User: This nanobody is designed against sporulation initiation phosphotransferase F from Bacteroidota. How does it sit on its target?

Target: MPKIKILYIDDEDINLRLFKINLEKKYQIFTAQNGVQGLEILAQESDIQIVVSDMRMPYMNGEEFISKAKEIYPNIVYYILSGFDITDKIQEFIEKGTIKKHFRKPFNLKEIGLELEKAVSH

Starting nanobody: EVQLVESGGRLVRTGGSLRLSCAASGSVSRISVMGWFRQAPGKEREVVALIIIKVNITWHADFVKGRFTISRDNAKNTVYLQMNSLKPEDTAVYYCAATRIDKDRLYWGQGTQVTVSS

Here is the predicted structure of the unmutated complex.
């Protein structure tokens, strides 16, 4: 079966590499360094099913990126990663269904892997 | 490559209007997202408005709330930013930016200064 396509957005190259190398055996991983490049990838890759975005990024933070992306691609499942505990804005996003879940950095790849399997299996 | 040249920045009064232009040249057929960013002194550069060319969708930052409108002239490879109801906090250098399908970077214009006085 073809791999599920996932977009990961983070401004730190090491985080992009770690996410990709740990998950690319099971998933097709696309990476972007900011939300503008993320929107470009979504426009080019019509069957991306999952977006994971870092909270802090240049030009457009993760909340702003996901809000804008969801207006265009409402059927994609969205997640936020941050180095912080849940903020009021992140909690509001979860309650509205804008994002499915928030993950804390540094990466817990087992937690993320289990959640991604849940998201794609229904 | 892609070259971007902004024009139209000037001094205007609060409540005034201004139209910025950005002409693209070079590998224009490969441009996928174009838009406007701004940077005020001591602040980080932030997105103002974008056009996603393949799907012809525009979107605007919340802080402009219908005051600014991005548009595109496909024949001239030019994007515009119509800026209405200008406020002093809109004072910034405005940059045109673009992505290119086969490159992992943003291309930037030189910037154009917009100053809004009381």
């Amino acid at each position: 079966m073809p791999k599920i396509k996932i977009l990961y957005i983070d401004d730190e190259d090491i985080n992009l590499r770690l996410f990709k190398i740990n998950l690319e055996k099971k998933y097709q991983i696309f990476t972007a360094q900011n939300g503008v490049q993320g929107l470009e990838i979504l426009a080019q890759e019509s069957d991306i099913q999952i977006v994971v975005s870092d909270m802090r990024m240049p030009y457009m933070n993760g909340e702003e990126f996901i809000s804008k992306a969801k207006e265009i691609y409402p059927n994609i499942v969205y997640y936020i990663l941050s180095g912080f505990d849940i903020t009021d804005k992140i909690q509001e996003f979860i309650e509205k269904g804008t994002i499915k879940k928030h993950f804390r950095k540094p990466f817990n790849l087992k937690e993320i892997g289990l959640e991604l399997e849940k998201a794609v299996s229904h | 490559e892609v070259q971007l040249v902004e024009s139209g920045g000037r001094l205007v009064r609060t409540g005034g209007s201004l139209r910025l232009s950005c002409a693209a040249s070079g590998s224009v057929s490969r441009i996928s997202v174009m838009g406007w960013f701004r940077q005020a002194p001591g602040k980080e550069r932030e997105v103002v408005a974008l056009i996603i060319i393949k799907v012809n969708i525009t979107w605007h930052a919340d802080f402009v709330k219908g005051r600014f409108t991005i548009s595109r002239d496909n024949a001239k490879n030019t994007v515009y930013l119509q800026m209405n109801s200008l406020k002093p906090e809109d004072t910034a250098v405005y940059y045109c930016a673009a992505t290119r399908i086969d490159k992992d970077r943003l291309y930037w214009g030189q910037g154009t200064q917009v100053t809004v006085s009381s």

Reply: Its framework residues F37, R45 and W108 gather around target Y59, joined by L106 of CDR3. CDR2 covers target V36, L39, M60, K68 and I72, while binder S32 and T99 hydrogen-bond to target E40. Numbering is sequential along each chain, not by an antibody scheme.

All structures and effects here are predictions, with no binding measurements behind them. Each trial alters the template, meaning the best nanobody so far, and is compared with it.

User: What do V33H, W59D and R100H do together?

Reply: They are predicted to weaken binding greatly. In the template, V33 rests on target V36 and E40, W59 lies against target M60 and K68, and R100 grazes target E40. The variant has no reliable pose. Two hydrophobic contact residues turn polar, but no single substitution can be blamed.

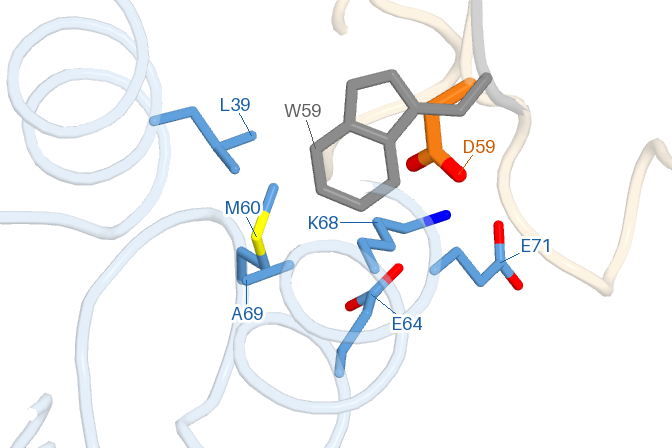
W59D overlaid on the template's pose, with the old side chain gray, the new one orange and target residues, including M60 and K68, blue. Throughout, dashed lines are the polar contacts of just the one model drawn; the text goes by what most predictions agree on, which may be fewer bonds.

User: And W59E alone?

Reply: It is predicted to impair binding severely, leaving no dependable pose. Glutamate probably cannot replace the broad ring covering target M60 and K68, despite the lysine's opposite charge.

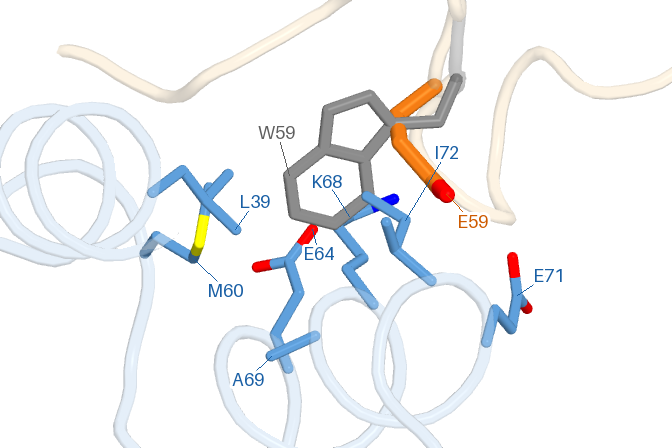
W59E on the template's pose, near target M60, E64 and K68.

User: What about W59V?

Reply: Valine is predicted to weaken binding, and the nanobody's placement becomes uncertain. Though hydrophobic, it is presumably too short to span target M60 and K68.

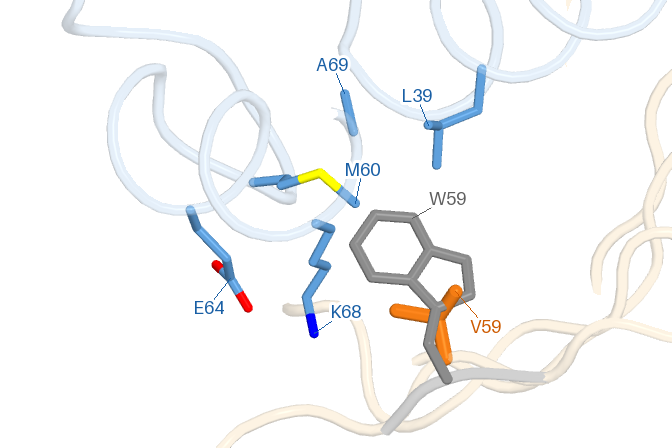
W59V on the template's pose, near target M60 and K68.

User: How does R105F fare?

Reply: This substitution is predicted to impair binding. The CDR3 arginine only brushes target Q37, and the variant cannot be placed confidently, so the contacts leave the loss unexplained.

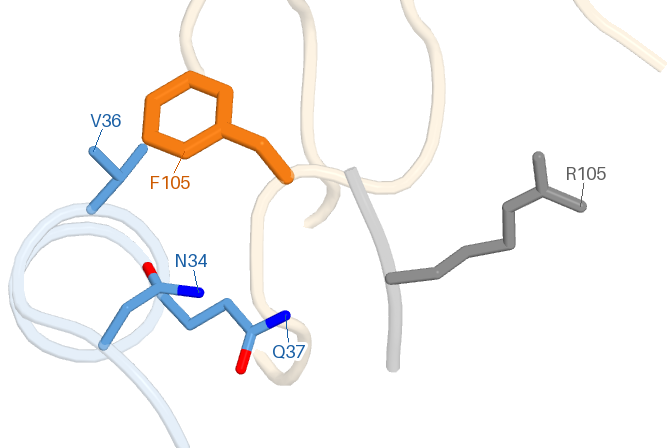
R105F on the template's pose, near target N34, V36 and Q37.

User: What follows from L50T, I57T and D104M?

Reply: The trio is predicted to weaken binding sharply, with no trustworthy pose. Binder L50 and I57 normally lean on target V36 and I72 respectively, while binder D104 skims target Q37. Smaller, more polar threonines may cover those hydrophobic residues poorly, though their effects are not isolated.

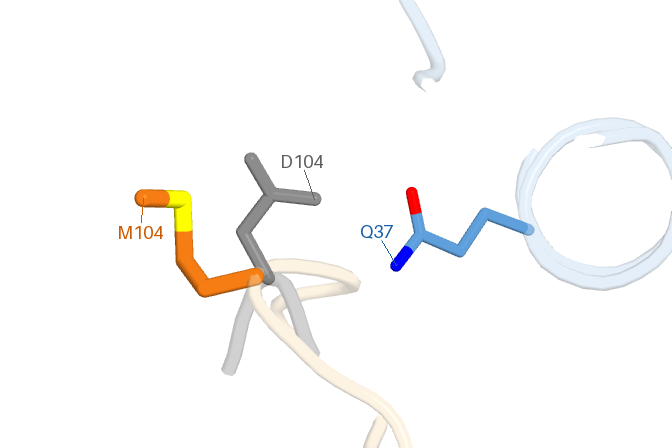
D104M on the template's pose, beside target Q37.

User: What does R100V do?

Reply: It is predicted to improve binding and enters the template. Both arginine and valine hardly reach target E40 from this CDR3 position, but binder S32 switches its hydrogen bond from target E40 to Q44. The benefit may be indirect, through loop shape.

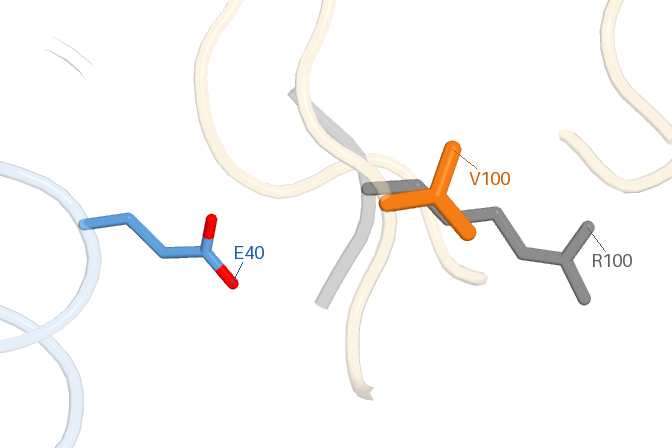
R100V beside target E40.

User: And S32G?

Reply: Glycine is predicted to strengthen binding greatly, so it is carried forward. This CDR1 position gives up its packing against target E40 and its hydrogen bond to Q44, while the backbone of binder K103 gains a hydrogen bond to target Q37. Removing the side chain may let the loops settle more comfortably.

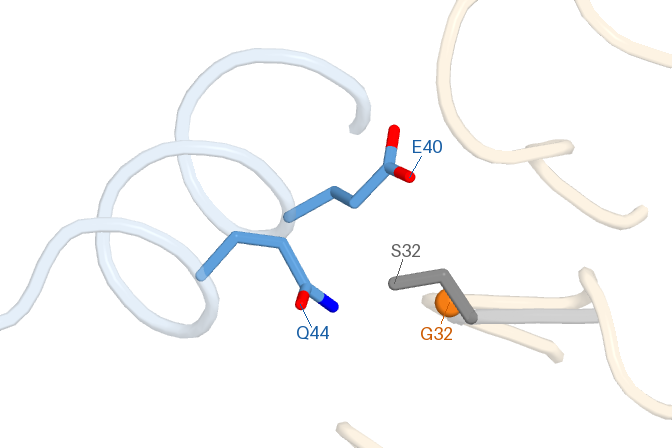
S32G near target E40 and Q44.

User: How about I101T, D104R and L106V?

Reply: These CDR3 substitutions are predicted to impair binding heavily. Position 101 trades packing on target Q44 for side-chain hydrogen bonds to E40 and Q44, position 104 stays peripheral, and position 106 leaves target V36 and Y59. Binder V47, L50 and I52 also lose packing. The new polar contacts apparently cannot compensate.

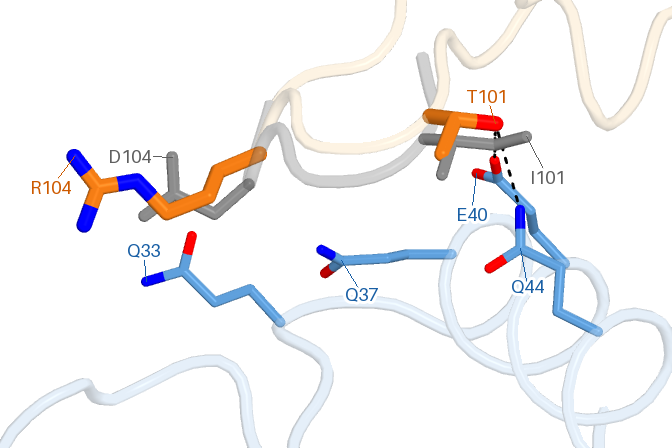
I101T and D104R with target Q33, Q37, E40 and Q44.

User: What happens with K54W?

Reply: It is predicted to weaken binding substantially. Either side chain lies against target A43 and Q44 from CDR2, but binder I101 loses its packing on target Q44, and binder K103 its bond to target Q37. The bulky ring may disturb CDR3.

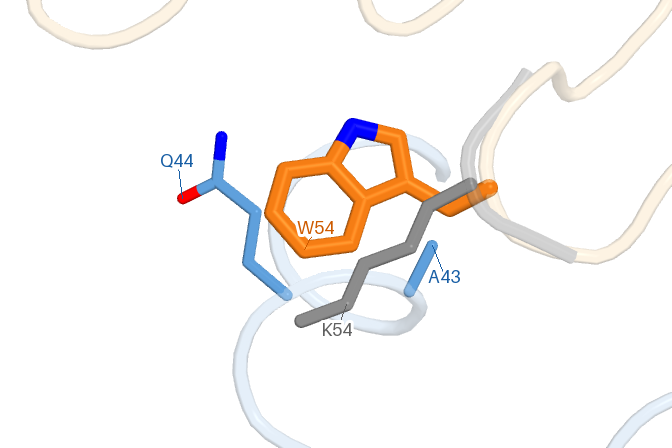
K54W beside target A43 and Q44.

User: And L106W?

Reply: Tryptophan here is predicted to impair binding severely. Leucine touches target V36 and Y59, whereas the ring finds no stable partner. The nanobody shifts, gaining CDR2 contacts but pulling its F37 and R45 off target Y59, which suggests the ring does not fit.

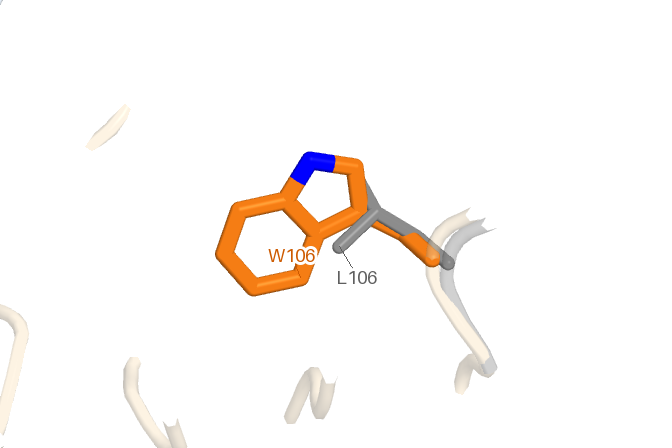
L106W, with the old binder overlaid on the new pose.

User: What does W59V do in the current template?

Reply: Here it is predicted to weaken binding greatly. Tryptophan spans target M60, E64 and K68, and no convincing pose emerges with valine, again suggesting a need for the ring's breadth.

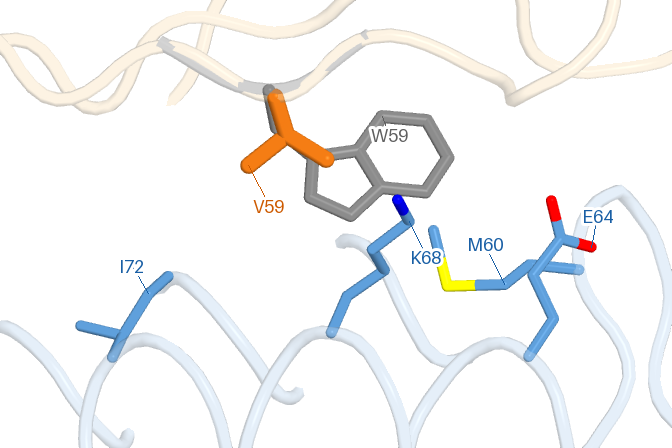
W59V on the template's pose, near target M60, E64 and K68.

User: What about I57R?

Reply: It is predicted to leave binding about the same, and the template stands. Arginine keeps the contact with target I72, plausibly through its hydrocarbon stem, and binder V33 additionally reaches target L39.

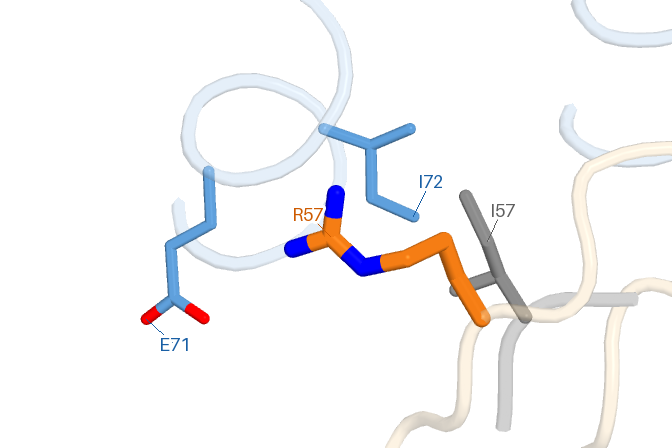
I57R beside target E71 and I72.

User: How do I52F, I57F and W59E fare?

Reply: Together they are predicted to impair binding drastically, leaving the pose unresolved. They replace CDR2 residues that cover target L39, I72 and the M60 patch respectively. W59E was already very damaging alone and could suffice, so the phenylalanines cannot be judged.

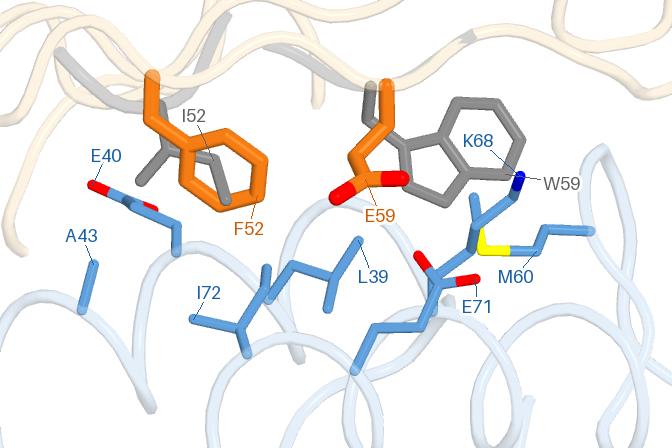
W59E and I52F near target L39, M60 and K68.

User: And G32N, V33I and I57F?

Reply: Predicted binding is essentially unchanged, so none is kept. Binder N32 hydrogen-bonds to target E40, the isoleucine adds target L39, and the phenylalanine adds target E71 alongside I72. Losses may offset these gains: binder L50 and T99 leave target V36, and binder W59 leaves target M60.

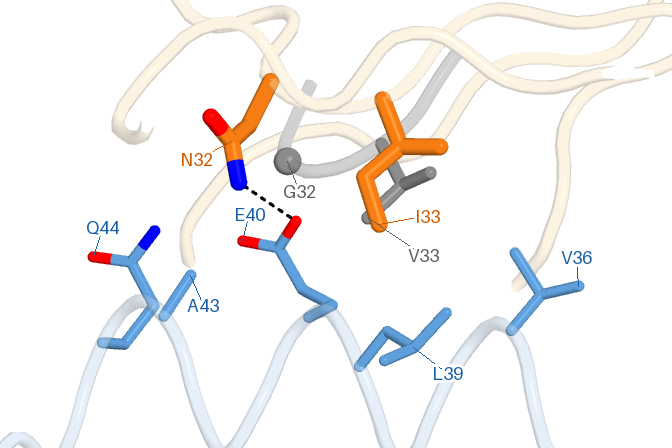
V33I and G32N near target V36, L39 and E40.

User: What does I52Y do?

Reply: It is predicted to weaken binding sharply. Isoleucine nestles against target L39, whereas the variant has no reliable placement. A large ring with a hydroxyl probably suits this hydrophobic spot poorly.

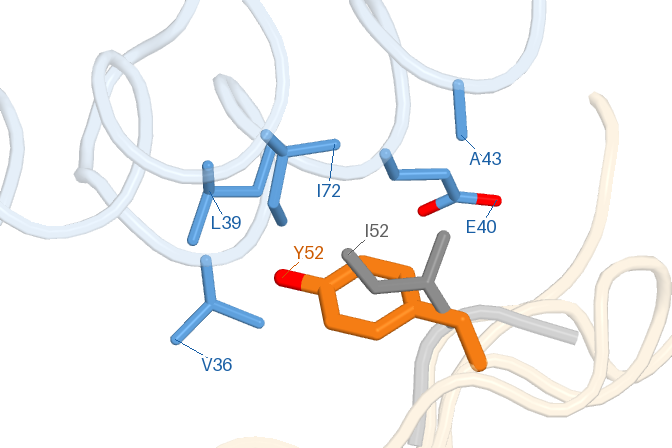
I52Y near target V36, L39 and A43.

User: What about L106V by itself?

Reply: This too is predicted to impair binding greatly, with no settled pose. Valine is probably too short to bridge target V36 and Y59. Taken with the tryptophan result, that suggests a narrow size preference.

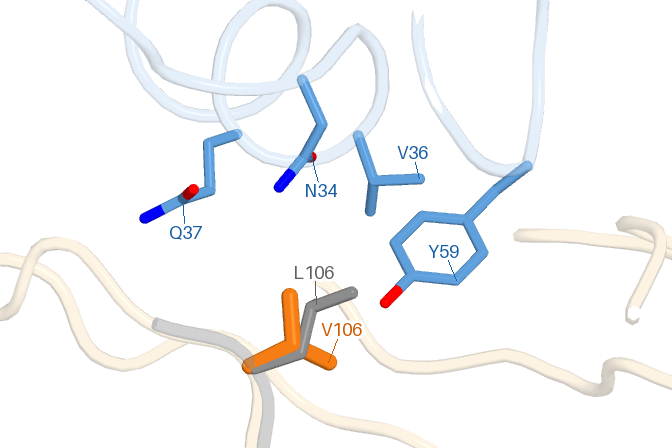
L106V on the template's pose, near target V36 and Y59.

User: What comes of M34I, I57R and D102G?

Reply: The combination is predicted to strengthen binding and becomes the template. Position 34 in CDR1 has no lasting target contact before or after, position 57 stays on target I72, and the CDR3 glycine newly grazes target E40. Binder V33 gains target L39, while binder K103 loses its bond to target Q37. Since I57R alone was neutral, the other substitutions may contribute through internal packing or loop flexibility, but the contacts do not settle it.

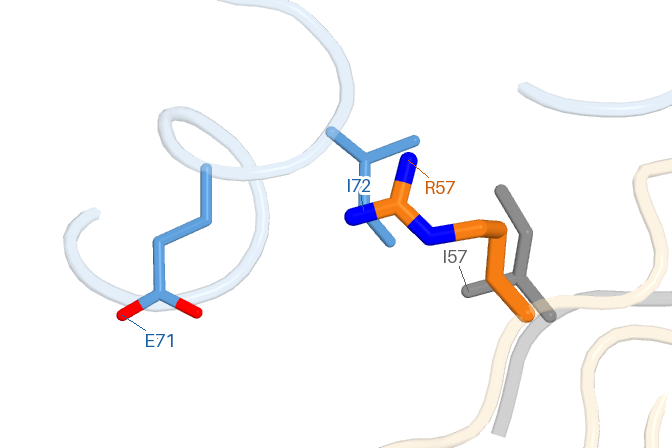
I57R near target E71 and I72.

User: And G32Y, V55Y and I101S?

Reply: They are predicted to weaken binding greatly. The tyrosines turn glancing contacts into packing, position 32 against target E40 and Q44, and position 55 against target A43 and Y73. However, serine barely reaches target Q44 where isoleucine rested, and binder V47 and T99 lose packing on target Y59 and Q37 respectively. Added bulk, the lost isoleucine or both could be responsible.

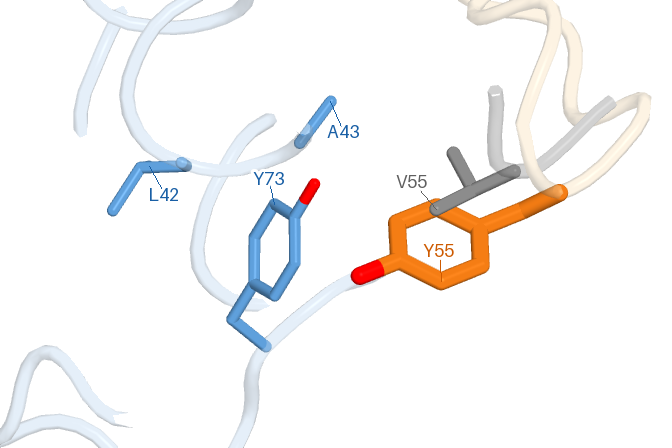
V55Y near target L42, A43 and Y73.

User: Which design is best overall?

Reply: The one carrying S32G, M34I, I57R, R100V and D102G. Together these are predicted to improve binding greatly over the start, with a confidently modelled interface.

Final nanobody: EVQLVESGGRLVRTGGSLRLSCAASGSVSRIGVIGWFRQAPGKEREVVALIIIKVNRTWHADFVKGRFTISRDNAKNTVYLQMNSLKPEDTAVYYCAATVIGKDRLYWGQGTQVTVSS

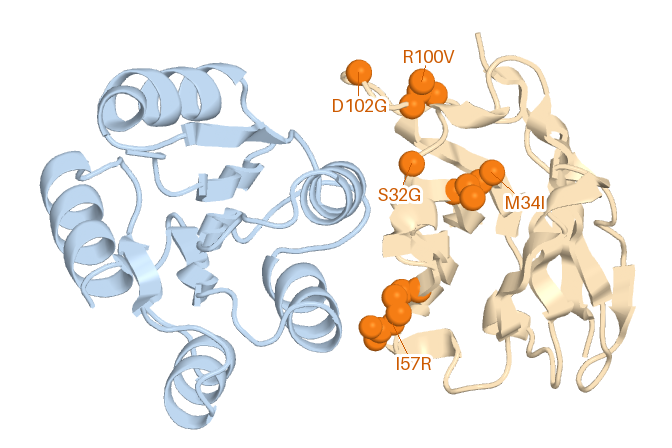
The final complex, with the target pale blue, the binder pale orange and side chains that differ from the start as orange spheres.

User: What does this target want from a binder?

Reply: The predictions favor closely fitted hydrophobic cover over target V36, L39, Y59 and M60. The clearest binder preferences are a broad tryptophan at 59, a mid-sized leucine at 106 and isoleucine rather than tyrosine at 52. Binder V33, F37, R45, V47, L50 and W108 complete that surface, while K54 and I101 meet target Q44.

Polar anchors surround it. Binder T99 hydrogen-bonds to target E40, binder V47 pairs backbones with target Y59, and binder D62 forms a salt bridge with target K68.

The predictions also favor glycine over serine at binder position 32 and valine over arginine at 100, although neither makes much contact, and they tolerate isoleucine or arginine at 57. They argue against small or acidic residues at 59, shrinking or enlarging 106, and bulky aromatics at 52 or 54. Added contacts bring no predicted gain in these trials when existing hydrophobic packing is lost with them.